The target is a DUF3662 domain-containing protein from Acanthopleuribacteraceae, possibly just one domain of it: MFARFSKKPITIKELSEQVVRQVKRNAQTLMHRQVYYRYIEVFLSEADFEYWLPFRDQLIEQLKQELSRQIMNKDEPYQPVLDIFRAENNKTHISGGF

The starting binder is an antibody Fv: VH: QVQLTESGPGLVAPSQSLSITCTVSGFSLTSKRVHWVRQPPGKGLEWLVVIYSRGSTYYNSALKSRLSISKDNSKSQVFLKMNSLQTDDTAMYYCARDLLLDYWGQGTTLTVSS VL: DIELTQSPATLSVTPGDSVSLSCRASQSVNRALHWYQQKSHESPRLLIKYAEIRMSGIPSRFSGSGSGTDFTLSINSVETEDFGMYFCQQSYVDDYTFGGGTKLEIK

This is the structural model for those sequences.
């Protein structure tokens, strides 16, 4: 049995901060507007994915709520498609596109 | 240019084992996962297995006891083995790339017949 | 296993018609539902991911919608190159599954 206590599962707070940072970092200026990712892919380490799997829908909703709170859009709320996946290299990271 | 190419024996007798190879180019097996999917003649698609870039594997639960997947990153090759073949394993076998199967090979036909 | 039921099994249409293809999941897959096209003697091609996101190079006449259990692929003004099979696929669980397909054929 391998030791599993070297690292706690990623928290919603930590993950939300990473997601928001990545979305803001990759925003594009187009025709005097900010354009944000239309879809977001949240890649989790194996341990974090297994921990969050039973709560996947709640996690997705909470991440989307935090994005809506922090990505201010005067015309309409920011509502990207967002889902959670196992990472290729067992390392948490965020991807997306327009 | 991303390409995947399947190769296999074509015809195999029942109870024997299948070995087929997916050769990839235009990307590294150290960066993208690869899947196997099959399609029986005139029927739909059935997902079989995935191998992640780091080597982790996940199998179709109904077929897990008969399947194994491996790869050789340096040769850009992914290998599928299926044991105890039956006539209903007759199908086109595809390999496909990435999270959502964005690139597919042309497929290789397997016929299981006495 | 999550079953995906596609309907109708066959759609016979004239070029220029607009059509909708249905995919229904046996349980919620959130938005983890994707659409593939397979033309005769070709491999499947990913058209739309996450219910609504068109892949690069896919014509704007293709659109997707839905969430949870009910999903729709729409083709606005079908062109002759669009005839073939259409499959939905879910990635919500590790065991990916495909629908049985809808054949789009010329009337």
């Amino acid at each position: 049995m391998f030791a599993r206590f070297s690292k706690k599962p990623i928290t919603i707070k930590e993950l939300s901060e990473q997601v928001v940072r990545q979305v803001k970092r990759n925003a594009q200026t187009l025709m005097h507007r900010q354009v944000y990712y239309r879809y977001i892919e949240v890649f989790l380490s194996e341990a974090d994915f297994e921990y969050w799997l039973p709560f996947r829908d709640q996690l997705i909703e909470q991440l989307k709520q935090e994005l809506s709170r922090q990505i201010m859009n005067k015309d309409e709320p920011y509502q990207p498609v967002l889902d959670i996946f196992r990472a290729e290299n067992n390392k948490t990271h965020i991807s997306g596109g327009f | 240019q991303v390409q995947l190419t399947e190769s296999g024996p074509g015809l195999v007798a029942p109870s024997q084992s299948l070995s087929i190879t997916c050769t990839v180019s235009g990307f590294s097996l150290t960066s993208k996962r690869v899947h196997w999917v099959r399609q029986p003649p005139g029927k739909g698609l059935e997902w079989l297995v995935v191998i992640y870039s780091r080597g982790s594997t996940y199998y179709n639960s109904a077929l897990k006891s008969r399947l194994s997947i491996s790869k050789d990153n340096s040769k850009s090759q992914v290998f599928l083995k299926m044991n105890s073949l039956q006539t209903d394993d007759t199908a086109m076998y595809y390999c496909a790339r990435d999270l959502l199967l964005d690139y597919w090979g042309q497929g290789t036909t397997l016929t299981v017949s006495s | 296993d999550i079953e995906l039921t596609q309907s109708p099994a066959t759609l016979s249409v004239t070029p220029g018609d607009s059509v909708s293809l249905s995919c229904r999941a046996s349980q919620s897959v959130n938005r983890a539902l994707h659409w593939y096209q397979q033309k005769s003697h070709e491999s499947p091609r990913l058209l739309i991911k996450y219910a609504e996101i068109r892949m690069s190079g896919i014509p704007s006449r293709f659109s997707g919608s839905g969430s949870g259990t009910d999903f729709t692929l729409s083709i606005n003004s079908v062109e002759t190159e669009d005839f073939g099979m259409y499959f939905c696929q879910q990635s919500y669980v590790d065991d990916y599954t495909f629908g049985g397909g809808t054949k789009l054929e010329i009337k």

Numbering is sequential along each chain. Binder residues carry a VH or VL label, and unlabeled residues belong to the target. All structures and outcomes here come from computational predictions assessed at the interface, not from measurements.

The site centers on strands carrying Tyr39, Glu41, Phe43, Val81, Phe85 and Arg86. At the start, VL CDR-L2 and VH CDR-H3 cover this surface, while CDR-H1 and CDR-H2 hold the adjoining Glu88 loop. CDR-L3 reaches Arg86 and the helical residues Arg56 and Asp57. Each variant is built on the best design so far, which I call the working design.

## VL Tyr50→Val

VL Tyr50, in CDR-L2, packs against Tyr39, Glu41, Val81 and Phe85 and hydrogen-bonds to Glu41. The predicted effect of valine on binding is severely detrimental. No reliable pose emerges, but a short side chain without a hydroxyl probably cannot span those residues or satisfy Glu41.

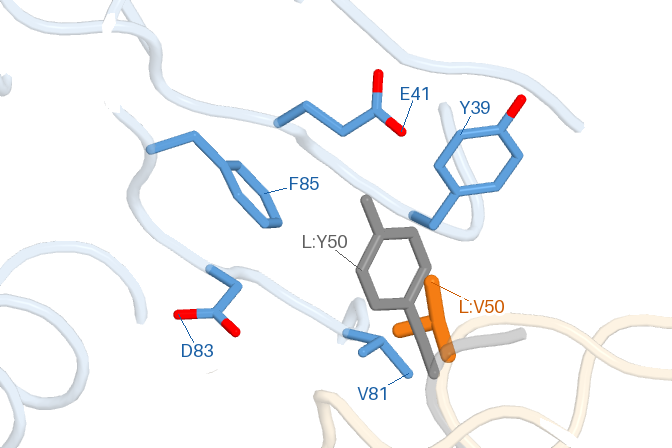
VL Tyr50→Val overlaid on the earlier pose near Tyr39, Glu41, Val81, Asp83 and Phe85, with the old side chain gray, the new one orange and target residues blue. Throughout, dashed lines are the polar contacts of just the one model drawn; the description keeps to bonds found in a majority of the models.

## VH Tyr58→Phe

VH Tyr58, in CDR-H2, rests on Arg86 and hydrogen-bonds to Glu46. The prediction places the phenylalanine variant above the working design, so the swap stays. The ring keeps its Arg86 contact, the Glu46 bond goes, and VL Lys49 gains a salt bridge with Glu41. The hydrogen bond may have been worth little after the cost of shedding water.

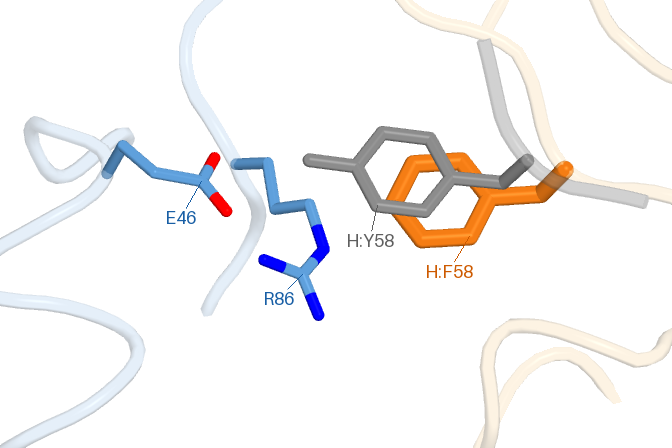
VH Tyr58→Phe with Glu46 and Arg86.

## VH Leu99→Phe

VH Leu99, in CDR-H3, sits against Phe43 and Phe85. So here's the deal with phenylalanine: it is predicted to bind far worse. The model cannot place this variant confidently. The larger ring may crowd the spot, and it offers nothing polar to nearby Glu41.

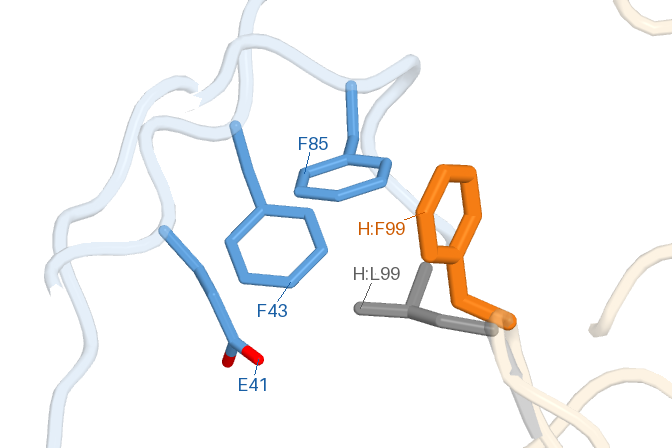
VH Leu99→Phe overlaid on the earlier pose near Glu41, Phe43 and Phe85.

## VH Leu99→His

This swap replaces the same leucine, with its Phe43 and Phe85 contacts. Computationally, the histidine variant compares favorably, and it becomes the working design. VH His99 keeps both packing partners and adds a hydrogen bond to Glu41. Unlike phenylalanine, the compact polar ring seems to suit both the aromatic patch and the acid beside it.

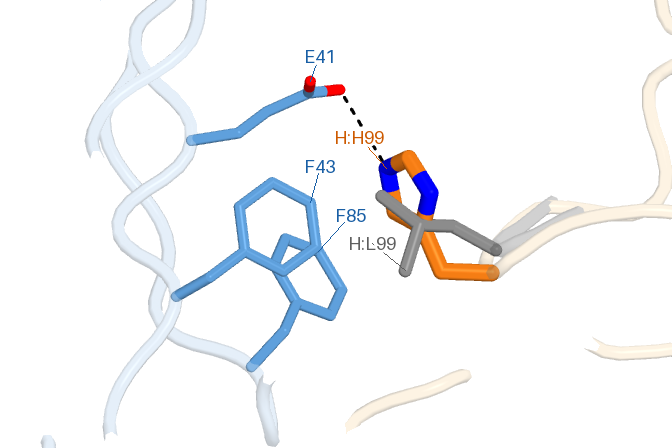
VH Leu99→His with Glu41, Phe43 and Phe85.

## VL Ile53→Phe

VL Ile53, in CDR-L2, lies against Arg38, Tyr39 and Val81. With phenylalanine there, predicted binding is about maintained, and the working design keeps isoleucine. The ring touches the same residues, while the VL Lys49 bridge to Glu41 and the VL Glu52 contact with Val81 disappear. The extra bulk apparently brings no net gain.

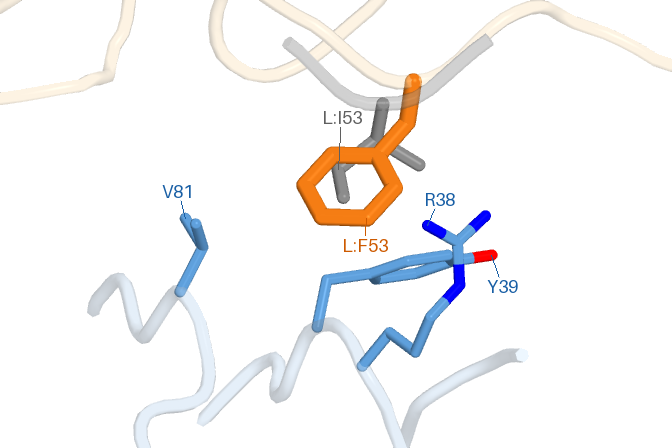
VL Ile53→Phe with Arg38, Tyr39 and Val81.

## VH Phe58→Tyr, VL Asn30→Lys, VL Lys49→Phe, VL Tyr50→Gln

VH Phe58 rests on Arg86, and VL Asn30 in CDR-L1 hydrogen-bonds to Asp57. Framework residue VL Lys49 engages Tyr39 and Glu41, while VL Tyr50 covers the strands, now including Asp83.

The combined effect on predicted binding is strongly unfavorable, with no trustworthy pose. Losing VL Tyr50 is a plausible contributor given the valine result, but the swaps cannot be separated.

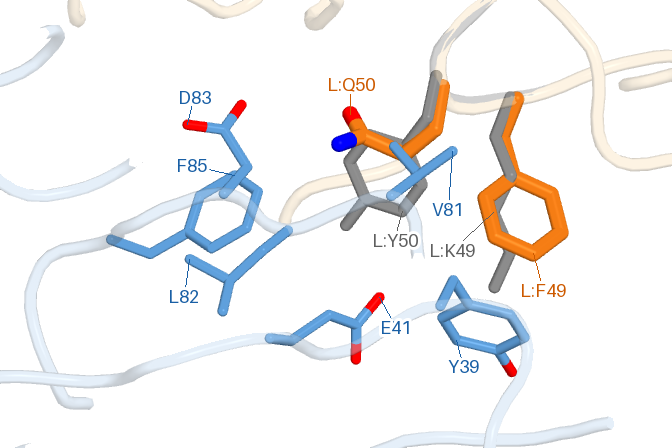
VL Tyr50→Gln and VL Lys49→Phe overlaid on the earlier pose near Tyr39, Glu41, Val81, Leu82, Asp83 and Phe85.

## VL Asn30→Arg

Here only VL Asn30, the hydrogen-bond partner of Asp57, changes. Modelled against the target, the arginine variant falls below the working design.

Arginine packs against Asp57 and Ile60 and forms salt bridges with Asp57 and Glu61, but it also approaches the positive Lys64. Meanwhile VL Tyr50, VL Ile53 and VL Tyr92 lose packing on Asp83, Val81 and Asp57, respectively. Repulsion and looser packing probably outweigh the new bridges.

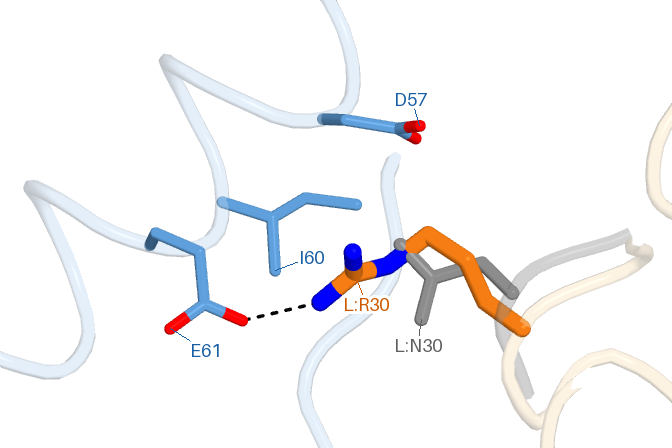
VL Asn30→Arg with Asp57, Ile60 and Glu61.

## VH Ser53→Gln, VH Arg54→Tyr, VH His99→Gly, VL Ile53→Trp

In CDR-H2, VH Ser53 hydrogen-bonds to Glu88 and Asn89, and VH Arg54 pairs with Glu46 while touching Glu88 and Asn90. VH His99 contacts Glu41, Phe43 and Phe85, and VL Ile53 contacts Arg38, Tyr39 and Val81.

This variant is expected to bind much worse and yields no dependable pose. Both the loop and strand contacts are altered at once, so no single swap can be blamed.

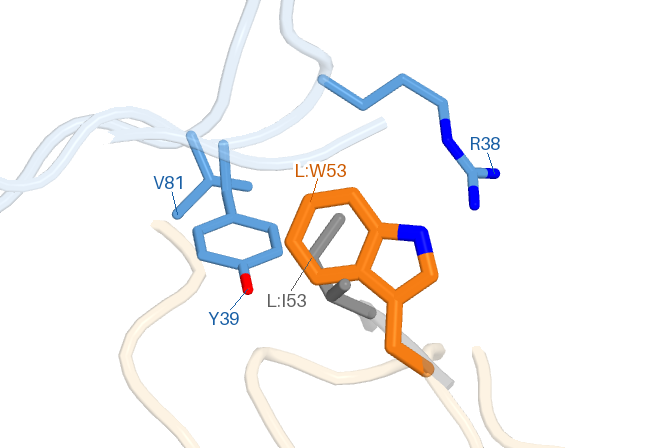
VL Ile53→Trp with Arg38, Tyr39 and Val81.

## VH Tyr52→Phe, VH Ser53→Gly, VL Ala32→Val, VL Ile53→Phe

VH Tyr52 in CDR-H2 packs against Arg86 and Glu88, next to VH Ser53 and its bonds to Glu88 and Asn89. VL Ala32 in CDR-L1 only grazes Arg56 and Asp83, and VL Ile53 still lies on Arg38, Tyr39 and Val81. In the computation this variant binds better, and all four swaps carry forward.

Both phenylalanines keep their predecessors' partners, and VH Gly53 retains just a backbone hydrogen bond to Glu88. VL Val32 packs against Asp83 and Phe85, and VL Asn30 gains a bond to Asp83. However, VL Lys49 loses its Glu41 bridge, and VL Tyr50 loses Val81 and Asp83.

Valine may fill a gap, and glycine may let the loop settle closer, but neither is tested alone. VL Phe53 was neutral by itself.

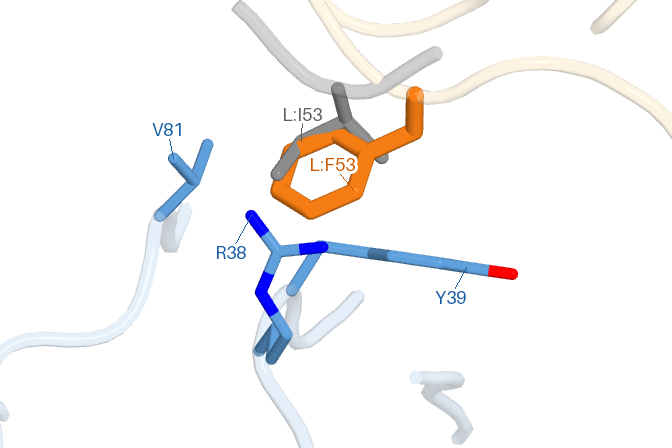
VL Ile53→Phe with Arg38, Tyr39 and Val81.

## VH Arg54→Thr

VH Arg54 now bridges to Glu46 and lines the loop from Ala87 to Asn90. With threonine in its place, predicted binding holds roughly steady, and arginine stays.

Threonine gives up the salt bridge but keeps the backbone-to-backbone bond with Glu88 and packing on Asn89 and Asn90. VH Gly53 switches to bonding with the Glu88 backbone, and VH Thr30 loses its bond to Asn89. Main-chain fit seems to matter more here than charge.

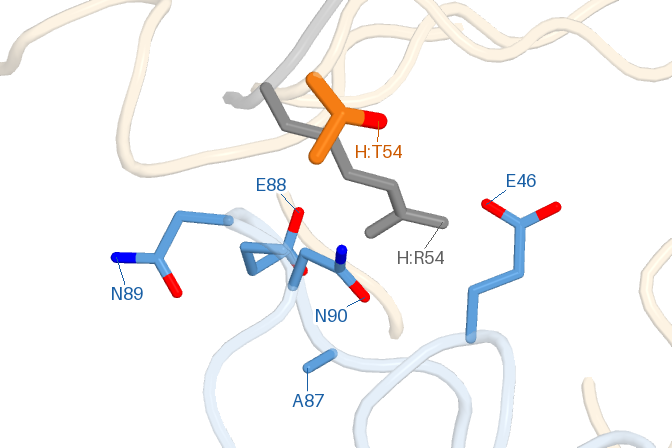
VH Arg54→Thr with Glu46, Ala87, Glu88, Asn89 and Asn90.

## VL Asn30→His

VL Asn30 now hydrogen-bonds to both Asp57 and Asp83. The computed effect of histidine is about neutral, so asparagine remains. Histidine keeps both bonds and adds packing on Arg56, while VH Arg54 ends up near the like-charged Arg86. A compact hydrogen-bond donor appears sufficient, whereas the long arginine fared worse.

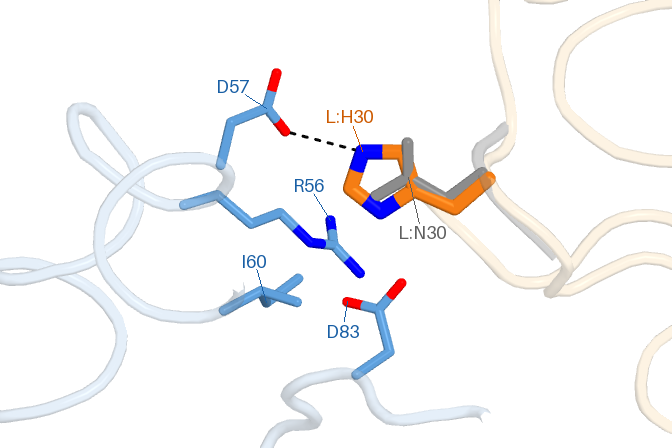
VL Asn30→His with Arg56, Asp57, Ile60 and Asp83.

## VH Ser31→Tyr, VH Arg33→Tyr, VH Arg54→His, VH Leu100→Gly

In CDR-H1, VH Ser31 brushes Glu88 and Asn89, while VH Arg33 forms a salt bridge with Glu88 and bonds to the Arg86 backbone. VH Arg54 holds Glu46 and the loop, and VH Leu100 in CDR-H3 hardly reaches Glu41.

The prediction puts this variant far below the working design, without a credible pose. Since VH Arg54 tolerated threonine, I suspect the loss of VH Arg33, though nothing isolates it.

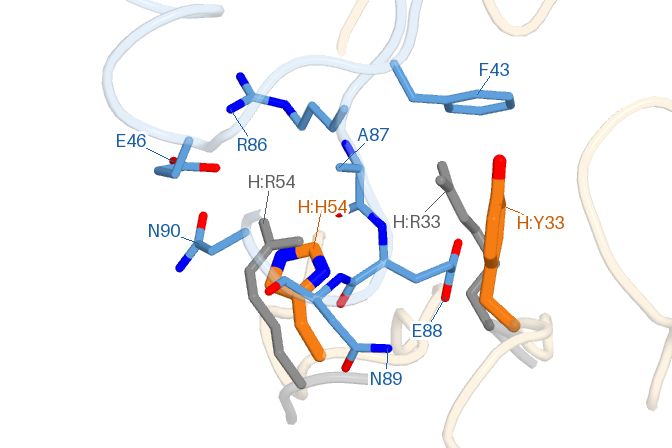
VH Arg54→His and VH Arg33→Tyr overlaid on the earlier pose near Phe43, Glu46 and the Arg86 to Asn90 stretch.

## VL Tyr50→Lys

VL Tyr50 currently packs against Tyr39, Glu41 and Phe85 and still hydrogen-bonds to Glu41. The lysine variant is predicted to bind far worse, and its placement is unresolved. Lysine could in principle pair with Glu41, but like valine it lacks the broad ring that this surface seems to need.

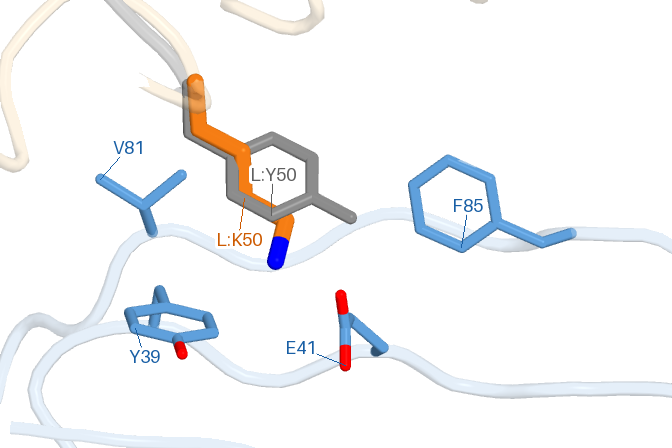
VL Tyr50→Lys overlaid on the earlier pose near Tyr39, Glu41, Val81 and Phe85.

## VH Arg33→His, VL Tyr50→Gly, VL Tyr92→Phe, VL Asp94→Ile

VH Arg33 grips Glu88, and VL Tyr50 covers Tyr39, Glu41 and Phe85. In CDR-L3, VL Tyr92 packs against Arg56 and bonds to it through its own backbone, while VL Asp94 pairs with Arg86.

Computationally, this variant compares very poorly and finds no convincing pose. Removing VL Tyr50 could be enough to explain that, so the result says little about the other swaps.

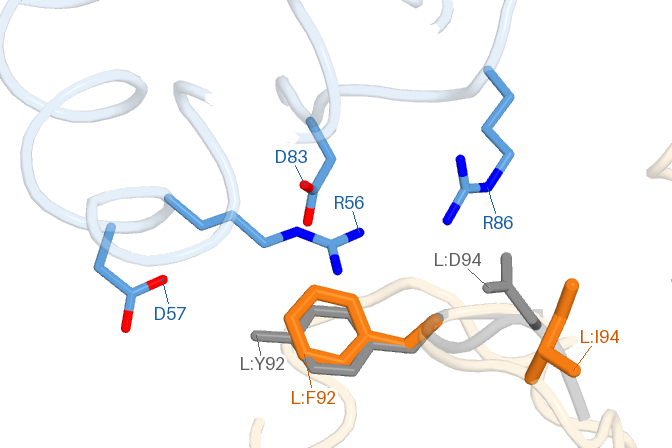
VL Tyr92→Phe and VL Asp94→Ile overlaid on the earlier pose near Arg56, Asp57, Asp83 and Arg86.

## VL Phe53→Tyr

VL Phe53 packs against Arg38, Tyr39 and Val81. With tyrosine there, predicted binding is sharply reduced, and no reliable pose is found. The hydroxyl may lack room or a partner, but the known contacts do not explain so large a drop.

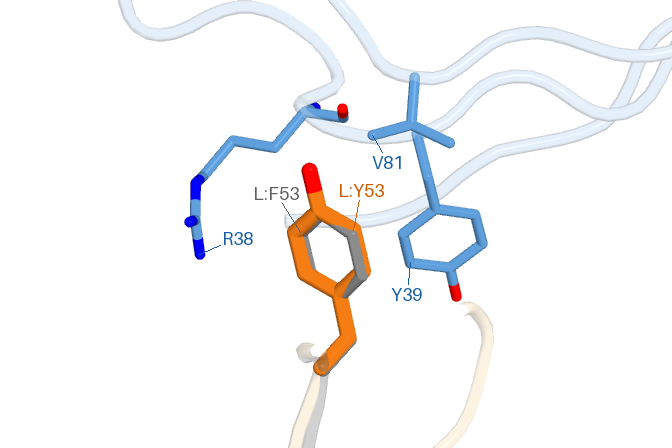
VL Phe53→Tyr overlaid on the earlier pose near Arg38, Tyr39 and Val81.

## The resulting design

The best design overall is: VH: QVQLTESGPGLVAPSQSLSITCTVSGFSLTSKRVHWVRQPPGKGLEWLVVIFGRGSTFYNSALKSRLSISKDNSKSQVFLKMNSLQTDDTAMYYCARDHLLDYWGQGTTLTVSS VL: DIELTQSPATLSVTPGDSVSLSCRASQSVNRVLHWYQQKSHESPRLLIKYAEFRMSGIPSRFSGSGSGTDFTLSINSVETEDFGMYFCQQSYVDDYTFGGGTKLEIK

It carries VH Tyr52→Phe, VH Ser53→Gly, VH Tyr58→Phe, VH Leu99→His, VL Ala32→Val and VL Ile53→Phe. It is predicted to bind far better than the start, with a confidently modelled interface.

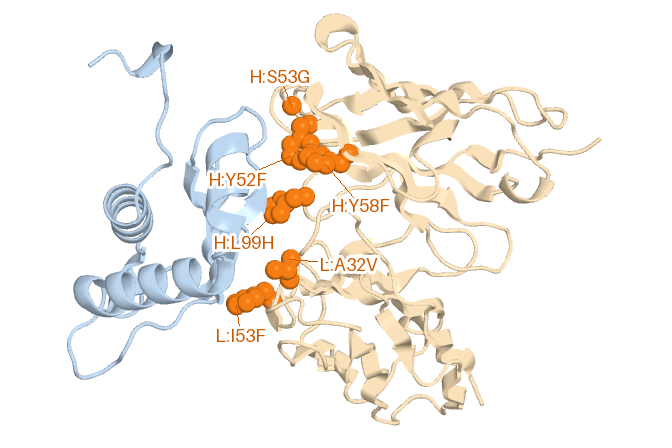
The whole final complex, with the target pale blue, the binder pale orange and side chains that differ from the start as orange spheres.

## What this target wants

On the strands, the predictions favor rings that pack while also hydrogen-bonding to Glu41: VL Tyr50 against Tyr39 and Phe85, and VH His99 against Phe43 and Phe85. Beside them, they favor isoleucine or phenylalanine at VL 53 and a compact donor at VL 30. VL Val32 fits against Asp83 and Phe85, though its own contribution is unknown.

Around Arg86 and Glu88, the favored design uses VH Phe58 and VH Phe52 for packing, with backbone bonds from VH 53 and VH 54. VH Arg33 and VL Asp94 supply complementary charges and look worth keeping, although neither was changed alone.

The predictions argue against replacing VL Tyr50, and against phenylalanine at VH 99, tyrosine at VL 53 or arginine at VL 30. Across these variants, they tend to favor close fit over added salt bridges.